User: The target is a bacterial Caudovirales tail fibre assembly protein.

Target sequence: MVISTLIDYVRTAEDDIAEAEAKKAELRLMADSKIAPLHDAVSLGIATDEETASYDNWRKFRVLLNRVDTAIAPDIN

Starting minibinder: QKKKKKKSFSSDTEPLVAALLFLRNWVKNAKHPSKTLIRFVISLLKAVKEEYGDDEEFVELLEEFIDEFEEKLKKQ

Structure prediction before any mutation:
Amino acid sequence: MVISTLIDYVRTAEDDIAEAEAKKAELRLMADSKIAPLHDAVSLGIATDEETASYDNWRKFRVLLNRVDTAIAPDIN
Amino acid sequence: QKKKKKKSFSSDTEPLVAALLFLRNWVKNAKHPSKTLIRFVISLLKAVKEEYGDDEEFVELLEEFIDEFEEKLKKQ
Repeated sequence: MVISTLIDYVRTAEDDIAEAEAKKAELRLMADSKIAPLHDAVSLGIATDEETASYDNWRKFRVLLNRVDTAIAPDIN
Repeated sequence: QKKKKKKSFSSDTEPLVAALLFLRNWVKNAKHPSKTLIRFVISLLKAVKEEYGDDEEFVELLEEFIDEFEEKLKKQ
């Protein structure tokens, strides 16, 4: 039983981490979707200079994104 | 009359700027983003800032976003 209008007695760090992980996954999927066609253009040797720059930047962004930890939950207990 | 010029970003970073603006607006409009989500976004922005430190205009943009989200974190 829960008093839903006033109190969830405990909001878990797991719920907050899951929210952050879902957003990280969204950003990763976006980066993947941008990289895939650019990879094709680069690997086929037909990429424009702009496509090559975008490819490099999206791959760098994906590396940086993967390094960011979502489990830096506050630890107030 | 001097409205500030819009920042000019290199073609190398322009797609990332667009993605980061989208992320900023998404977090800004979220009803109750958790502190964990805000910390994740700040960490991501700091990582990008460190990597693109040579792009002064991009760094200025990232610093504005980081400051905004750090204030939001403090108010929660």

All structures and binding outcomes here are computational estimates, and none has been measured.

What happens with p.Leu16Ile, p.Leu20Arg, p.Arg39Lys and p.Ala47Glu in the binder?

Expert: Together they are predicted to diminish binding sharply. In helix 1, Leu16 rests against target Asn57, Trp58 and Phe61, whereas Ile16 has no stable partner and the binder shifts. Arg20 and Glu47 also introduce charge near a hydrophobic surface, but no single mutation can be blamed.

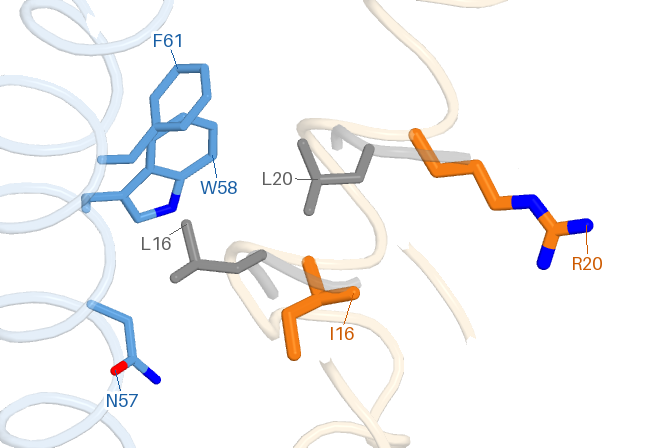
Binder p.Leu16Ile and p.Leu20Arg, with old side chains gray, new ones orange, and target Asn57, Trp58 and Phe61 blue. Throughout, dashed lines are the polar contacts of just the one model drawn; only those that persist from model to model count as bonds in the text.

User: What about p.Ser34His with p.Phe40Tyr?

Expert: Predicted binding diminishes greatly. Loop residue Ser34 hydrogen-bonds to target Glu19, and Phe40 in helix 2 nestles among target Lys24, Leu27, Leu65, Val68 and Thr70. A bulky histidine or an added hydroxyl may fit poorly, though this design cannot be placed reliably.

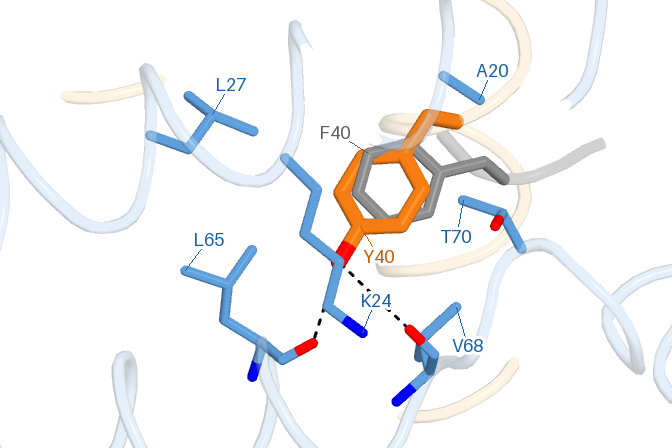
Binder p.Phe40Tyr with target Leu27, Leu65 and Val68.

User: And p.Leu37Asp?

Expert: This mutation is predicted to diminish binding severely. Leu37 in helix 2 lies against target Glu19 and Lys23, while the Asp37 design docks differently. A short carboxylate probably loses that packing and repels target Glu19.

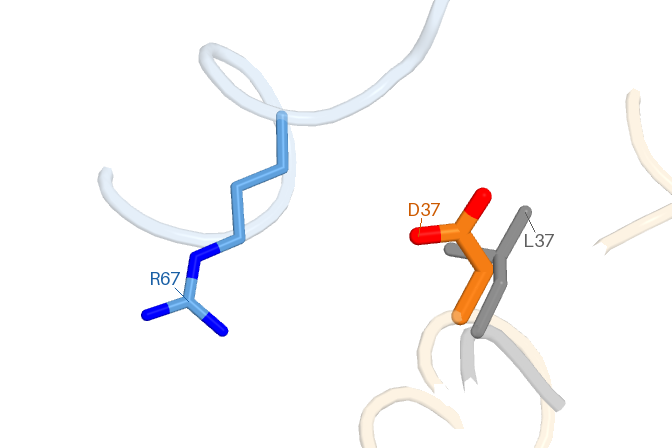
Binder p.Leu37Asp with target Arg67, the old binder overlaid on the new pose.

User: What does p.Leu16Pro do?

Expert: Predicted binding is about unchanged, so the starting sequence remains the working design. Pro16 still meets target Trp58 and Phe61. Backbone hydrogen bonding to target Asn57 moves from binder Asp12 to Thr13 and Glu14, suggesting that the helix's beginning adjusts.

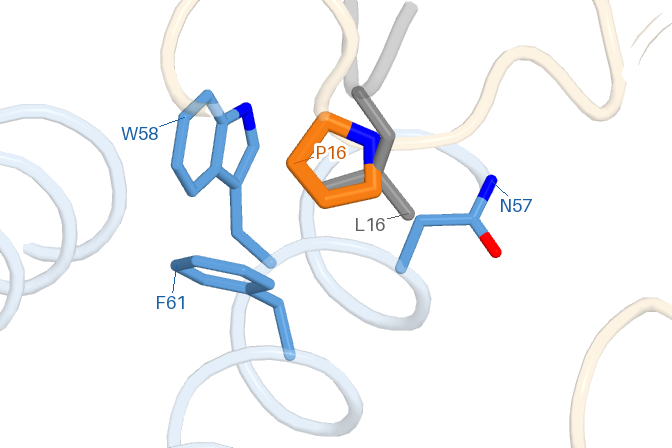
Binder p.Leu16Pro with target Asn57, Trp58 and Phe61.

User: How about p.Asp12Ser with p.Thr13Leu?

Expert: The pair is predicted to boost binding and enters the working design. Ser12 keeps the backbone hydrogen bond to target Asn57, adds another and touches target Ala53. Leu13 leans on that asparagine, which Thr13 only grazes. Either mutation could account for the gain.

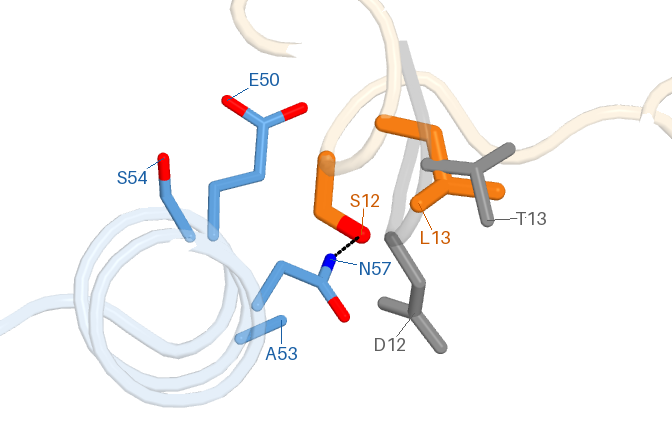
Binder p.Asp12Ser and p.Thr13Leu with target Ala53 and Asn57.

User: And p.Leu16Pro on this background?

Expert: Here it is predicted to diminish binding. Leu16 contacts target Trp58 and Phe61, but Pro16 reaches only Asn57, which binder Leu13 releases. Leaving the aromatic pair plausibly costs hydrophobic packing.

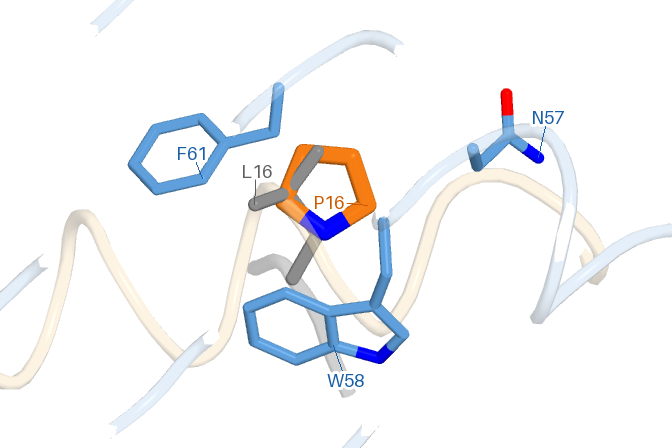
Binder p.Leu16Pro beside target Asn57, Trp58 and Phe61.

User: What of p.Leu44Glu, p.Ala47Gly, p.Val48Ile and p.Tyr52Gln?

Expert: These helix 2 mutations are predicted to diminish binding drastically, leaving no reliable placement. In the working design, Leu44 sits against target Phe61, Leu65 and Val68, Val48 against Phe61, and Tyr52 against Asn57 and Lys60. Burying glutamate is a likely penalty, and glycine may loosen the helix, but neither is isolated.

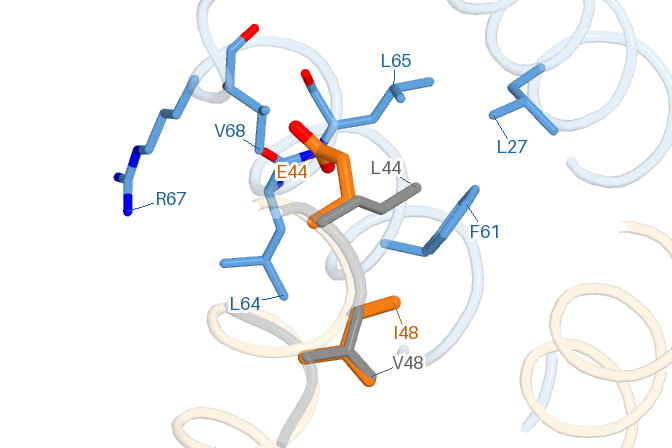
Binder p.Leu44Glu and p.Val48Ile overlaid on the earlier pose, with target Phe61, Leu65 and Val68.

User: How does p.Tyr52Phe fare?

Expert: It is predicted to boost binding and is carried forward. The ring stays against target Asn57 and Lys60 while the hydrogen bond to Asn57 disappears. Perhaps that bond does not repay the cost of stripping water from the hydroxyl.

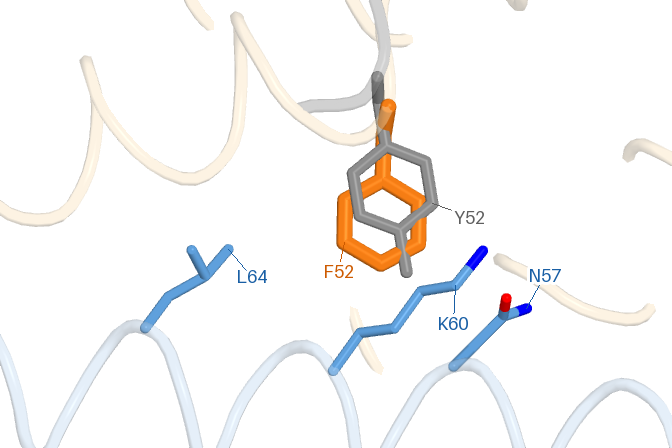
Binder p.Tyr52Phe with target Asn57, Lys60 and Leu64.

User: And p.Lys5Leu, p.Ser11Pro, p.Leu16Pro and p.Trp26Glu?

Expert: Predicted binding diminishes. Pro16 loses target Trp58 and only brushes Asn57 and Phe61, while Pro11 replaces a hydrogen bond to target Glu50 with packing. Binder Glu26 forms a salt bridge with target Lys23 but approaches the target's own Glu26, a possible repulsion. Position 5 has no lasting contact.

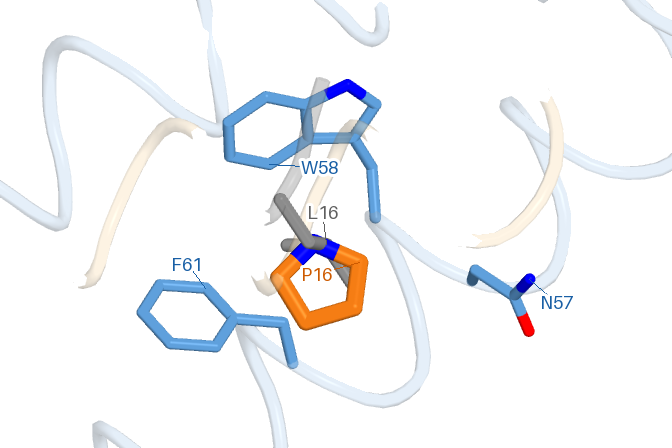
Binder p.Leu16Pro near target Asn57, Trp58 and Phe61.

User: What does p.Ala47Ser change?

Expert: Binding is predicted to stay much the same, and Ala47 is retained. Both small side chains fit against target Leu64. The salt bridge from binder Glu51 to target Lys60 disappears without evident cost.

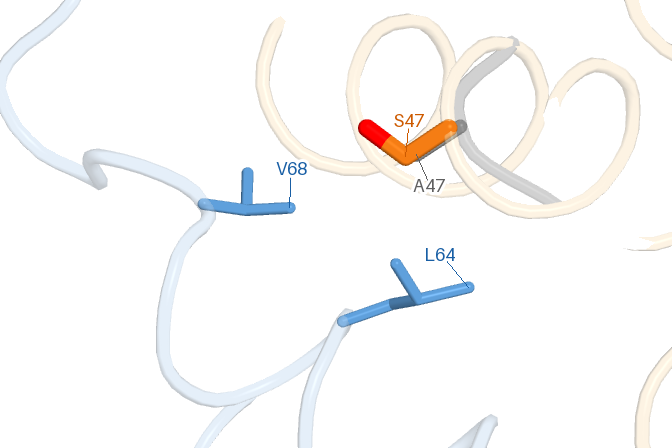
Binder p.Ala47Ser with target Leu64 and Val68.

User: And p.Val48Phe?

Expert: It is predicted to diminish binding steeply. Phe48 keeps valine's contact with target Phe61 and adds Leu64, but binder Leu44 loses its hold on Phe61. The larger ring may crowd its neighbour out.

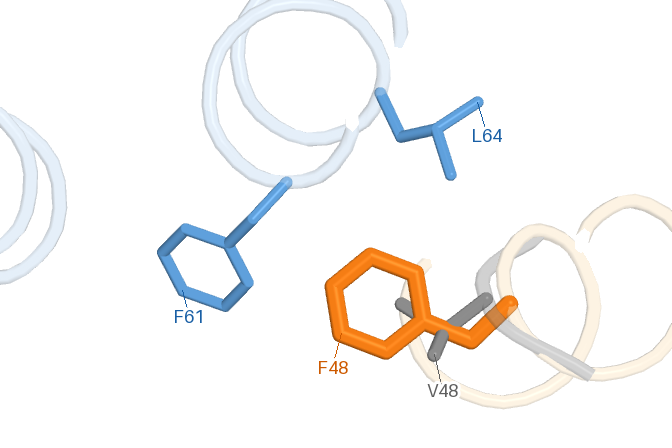
Binder p.Val48Phe with target Phe61 and Leu64.

User: What about p.Gln1Ser, p.Phe22Tyr, p.Trp26Asn and p.Ala30Met?

Expert: This set is predicted to boost binding, and all four join the working design. Unlike the unengaged Phe22, Tyr22 hydrogen-bonds to target Glu26 and touches target Met30. Asn26 replaces tryptophan's packing against target Lys23 with a hydrogen bond, and binder Met30 newly reaches target Glu19. Ser1 stays free. Polar groups seem to suit this charged stretch, though the credit cannot be divided.

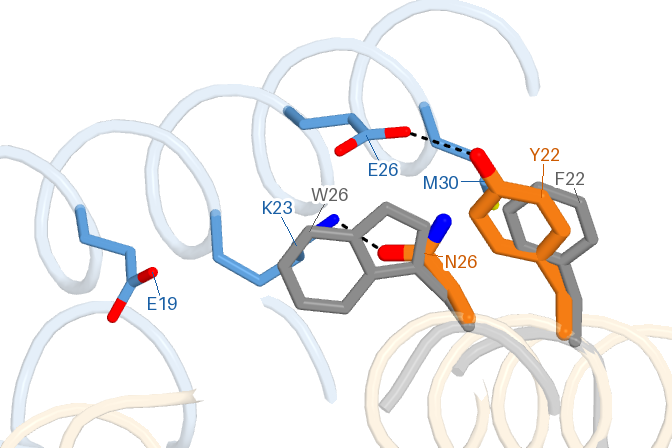
Binder p.Trp26Asn and p.Phe22Tyr with target Glu19, Lys23, Glu26 and Met30.

User: How does p.Leu16Pro behave now?

Expert: It diminishes predicted binding. Of leucine's target partners, Asn57, Trp58 and Phe61, proline retains only Phe61, probably because its compact ring has less reach.

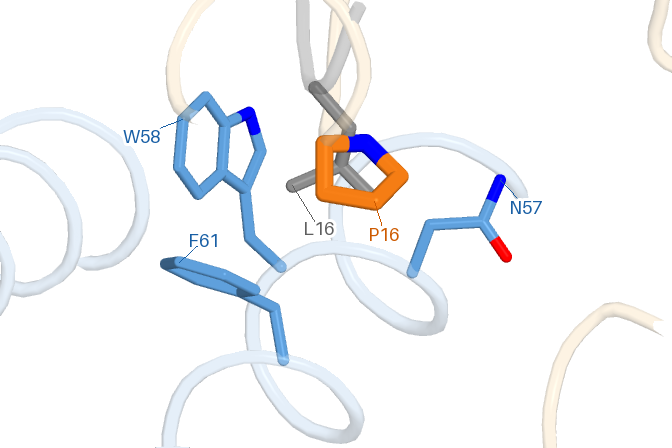
Binder p.Leu16Pro alongside target Asn57, Trp58 and Phe61.

User: And p.Pro15Gly?

Expert: Predicted binding holds level, and Pro15 stays. Glycine gives up most of the contact with target Trp58, but new contacts elsewhere, including binder Ser11 against target Glu50, may compensate.

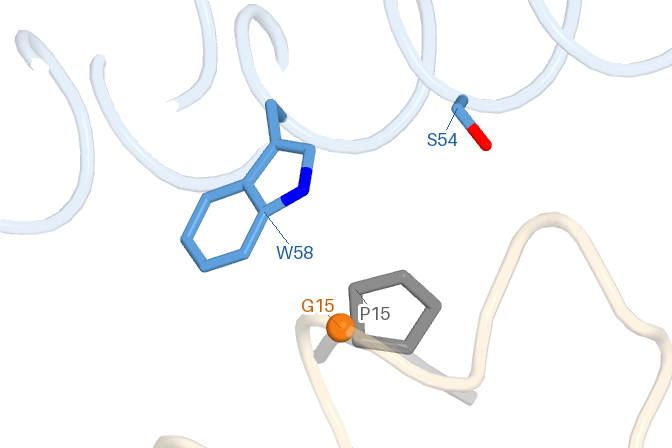
Binder p.Pro15Gly with target Ser54 and Trp58.

User: What of p.Leu16Pro with p.Asp55Glu?

Expert: The pair is predicted to diminish binding. Pro16 leaves target Trp58 and Phe61 and only skims Asn57. Loop position 55 has no stable target contact either way, making proline the likelier cause.

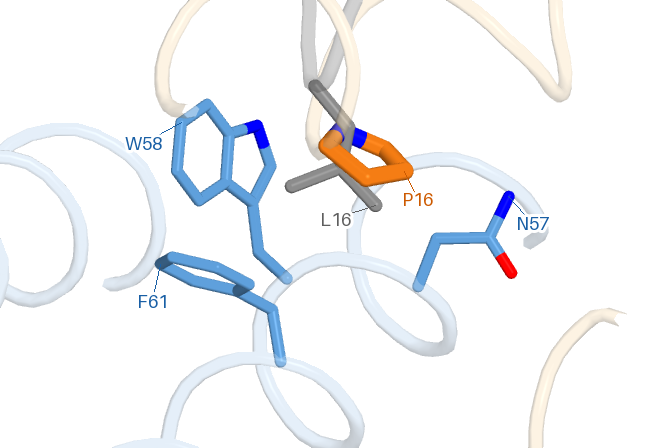
Binder p.Leu16Pro with target Asn57, Trp58 and Phe61.

User: How about p.Leu16Pro, p.Leu23Ala, p.Gly53Ala and p.Gln76Asn?

Expert: Binding is predicted to diminish greatly. Pro16 keeps leucine's partners here, but Ala23 loses target Lys23 while retaining Leu27. Binder Ser12 loses its backbone bond to target Asn57, and binder Phe40 leaves target Leu27. Positions 53 and 76 stay off the interface, so the shortened helix 1 side chains may be responsible.

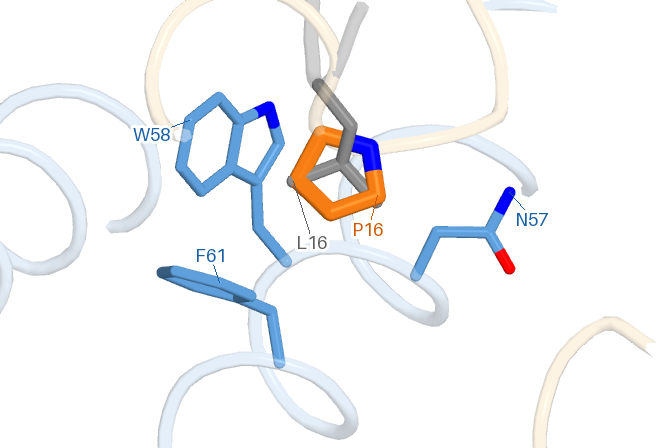
Binder p.Leu16Pro beside target Asn57, Trp58 and Phe61.

User: And p.Pro15Gly, p.Leu16Pro, p.Lys28Met and p.Glu57Asp?

Expert: Little change in binding is predicted, so the working design stands. Gly15 only grazes target Trp58, Pro16 keeps leucine's partners, and binder Ala19 and Leu20 gain target Phe61. Binder positions 28 and 57 remain unengaged. Glycine may help the helix accommodate proline, but the contacts do not settle this.

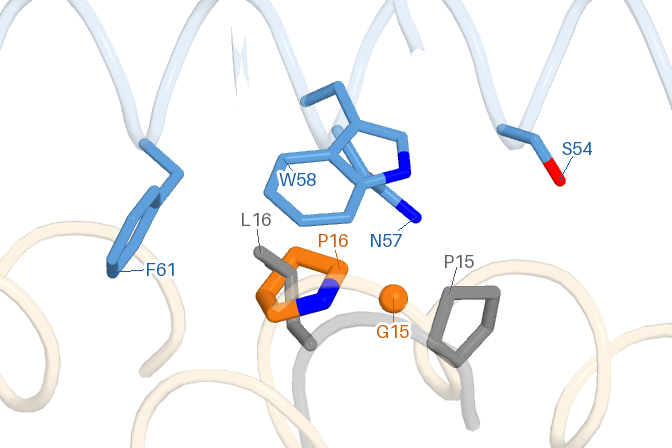
Binder p.Leu16Pro and p.Pro15Gly with target Ser54, Asn57, Trp58 and Phe61.

User: What about p.Ser12Tyr, p.Ser43Ala, p.Glu51Gln and p.Phe52Asn?

Expert: These mutations are predicted to diminish binding. Tyr12 lies against target Ala53, Ser54 and Asn57 but gives up serine's hydrogen bonds to Asn57. Gln51 and Asn52 both lose target Lys60, and Asn52 only brushes target Asn57. Position 43 skims target Val68 either way. A looser hold around target Asn57 and Lys60 is a plausible cause, though no mutation is isolated.

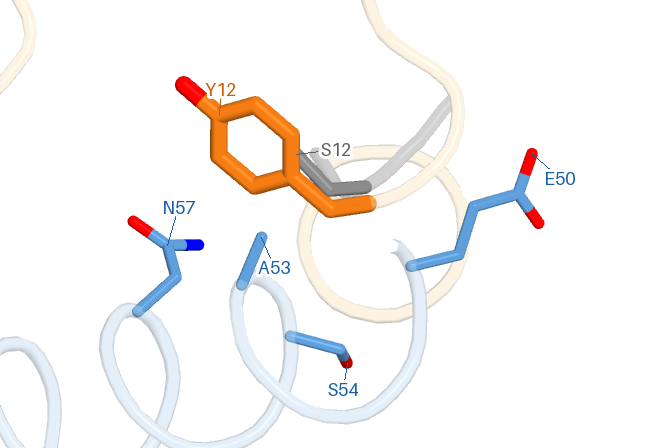
Binder p.Ser12Tyr with target Glu50, Ala53, Ser54 and Asn57.

User: Which design is best overall?

Expert: The one carrying p.Gln1Ser, p.Asp12Ser, p.Thr13Leu, p.Phe22Tyr, p.Trp26Asn, p.Ala30Met and p.Tyr52Phe, which together are predicted to boost binding greatly over the start.

Its sequence is: SKKKKKKSFSSSLEPLVAALLYLRNNVKNMKHPSKTLIRFVISLLKAVKEEFGDDEEFVELLEEFIDEFEEKLKKQ

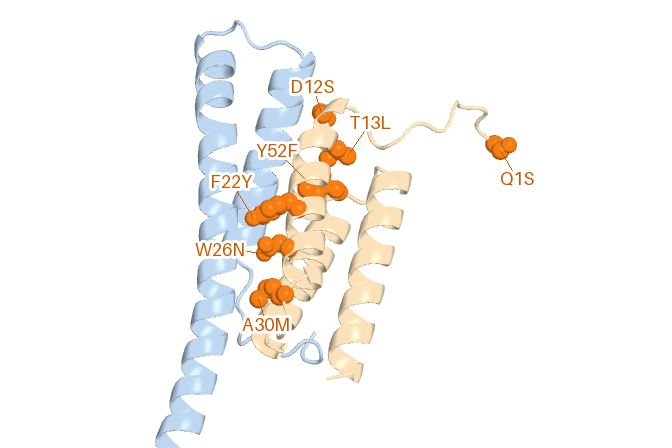
The final complex, with the target pale blue, the binder pale orange and mutated side chains as orange spheres.

User: What does this target want from a binder?

Expert: The predictions favor a closely fitted hydrophobic core. Binder Leu16 covers target Trp58 and Phe61, while binder Leu23, Phe40, Leu44 and Val48 cover the patch formed by target Leu27, Phe61, Leu65 and Val68. Binder Leu37 and Phe52 lay nonpolar surfaces against polar target side chains.

Around that core, they favor hydrogen-bonding groups: binder Ser12 to target Asn57, Tyr22 to target Glu26, Asn26 to target Lys23 and Ser34 to target Glu19, although none is tested alone.

They argue against aspartate at binder position 37, a bulky ring at 48 and, less certainly, charge at 44. Proline at 16 is sometimes tolerated, but no design containing it improves predicted binding.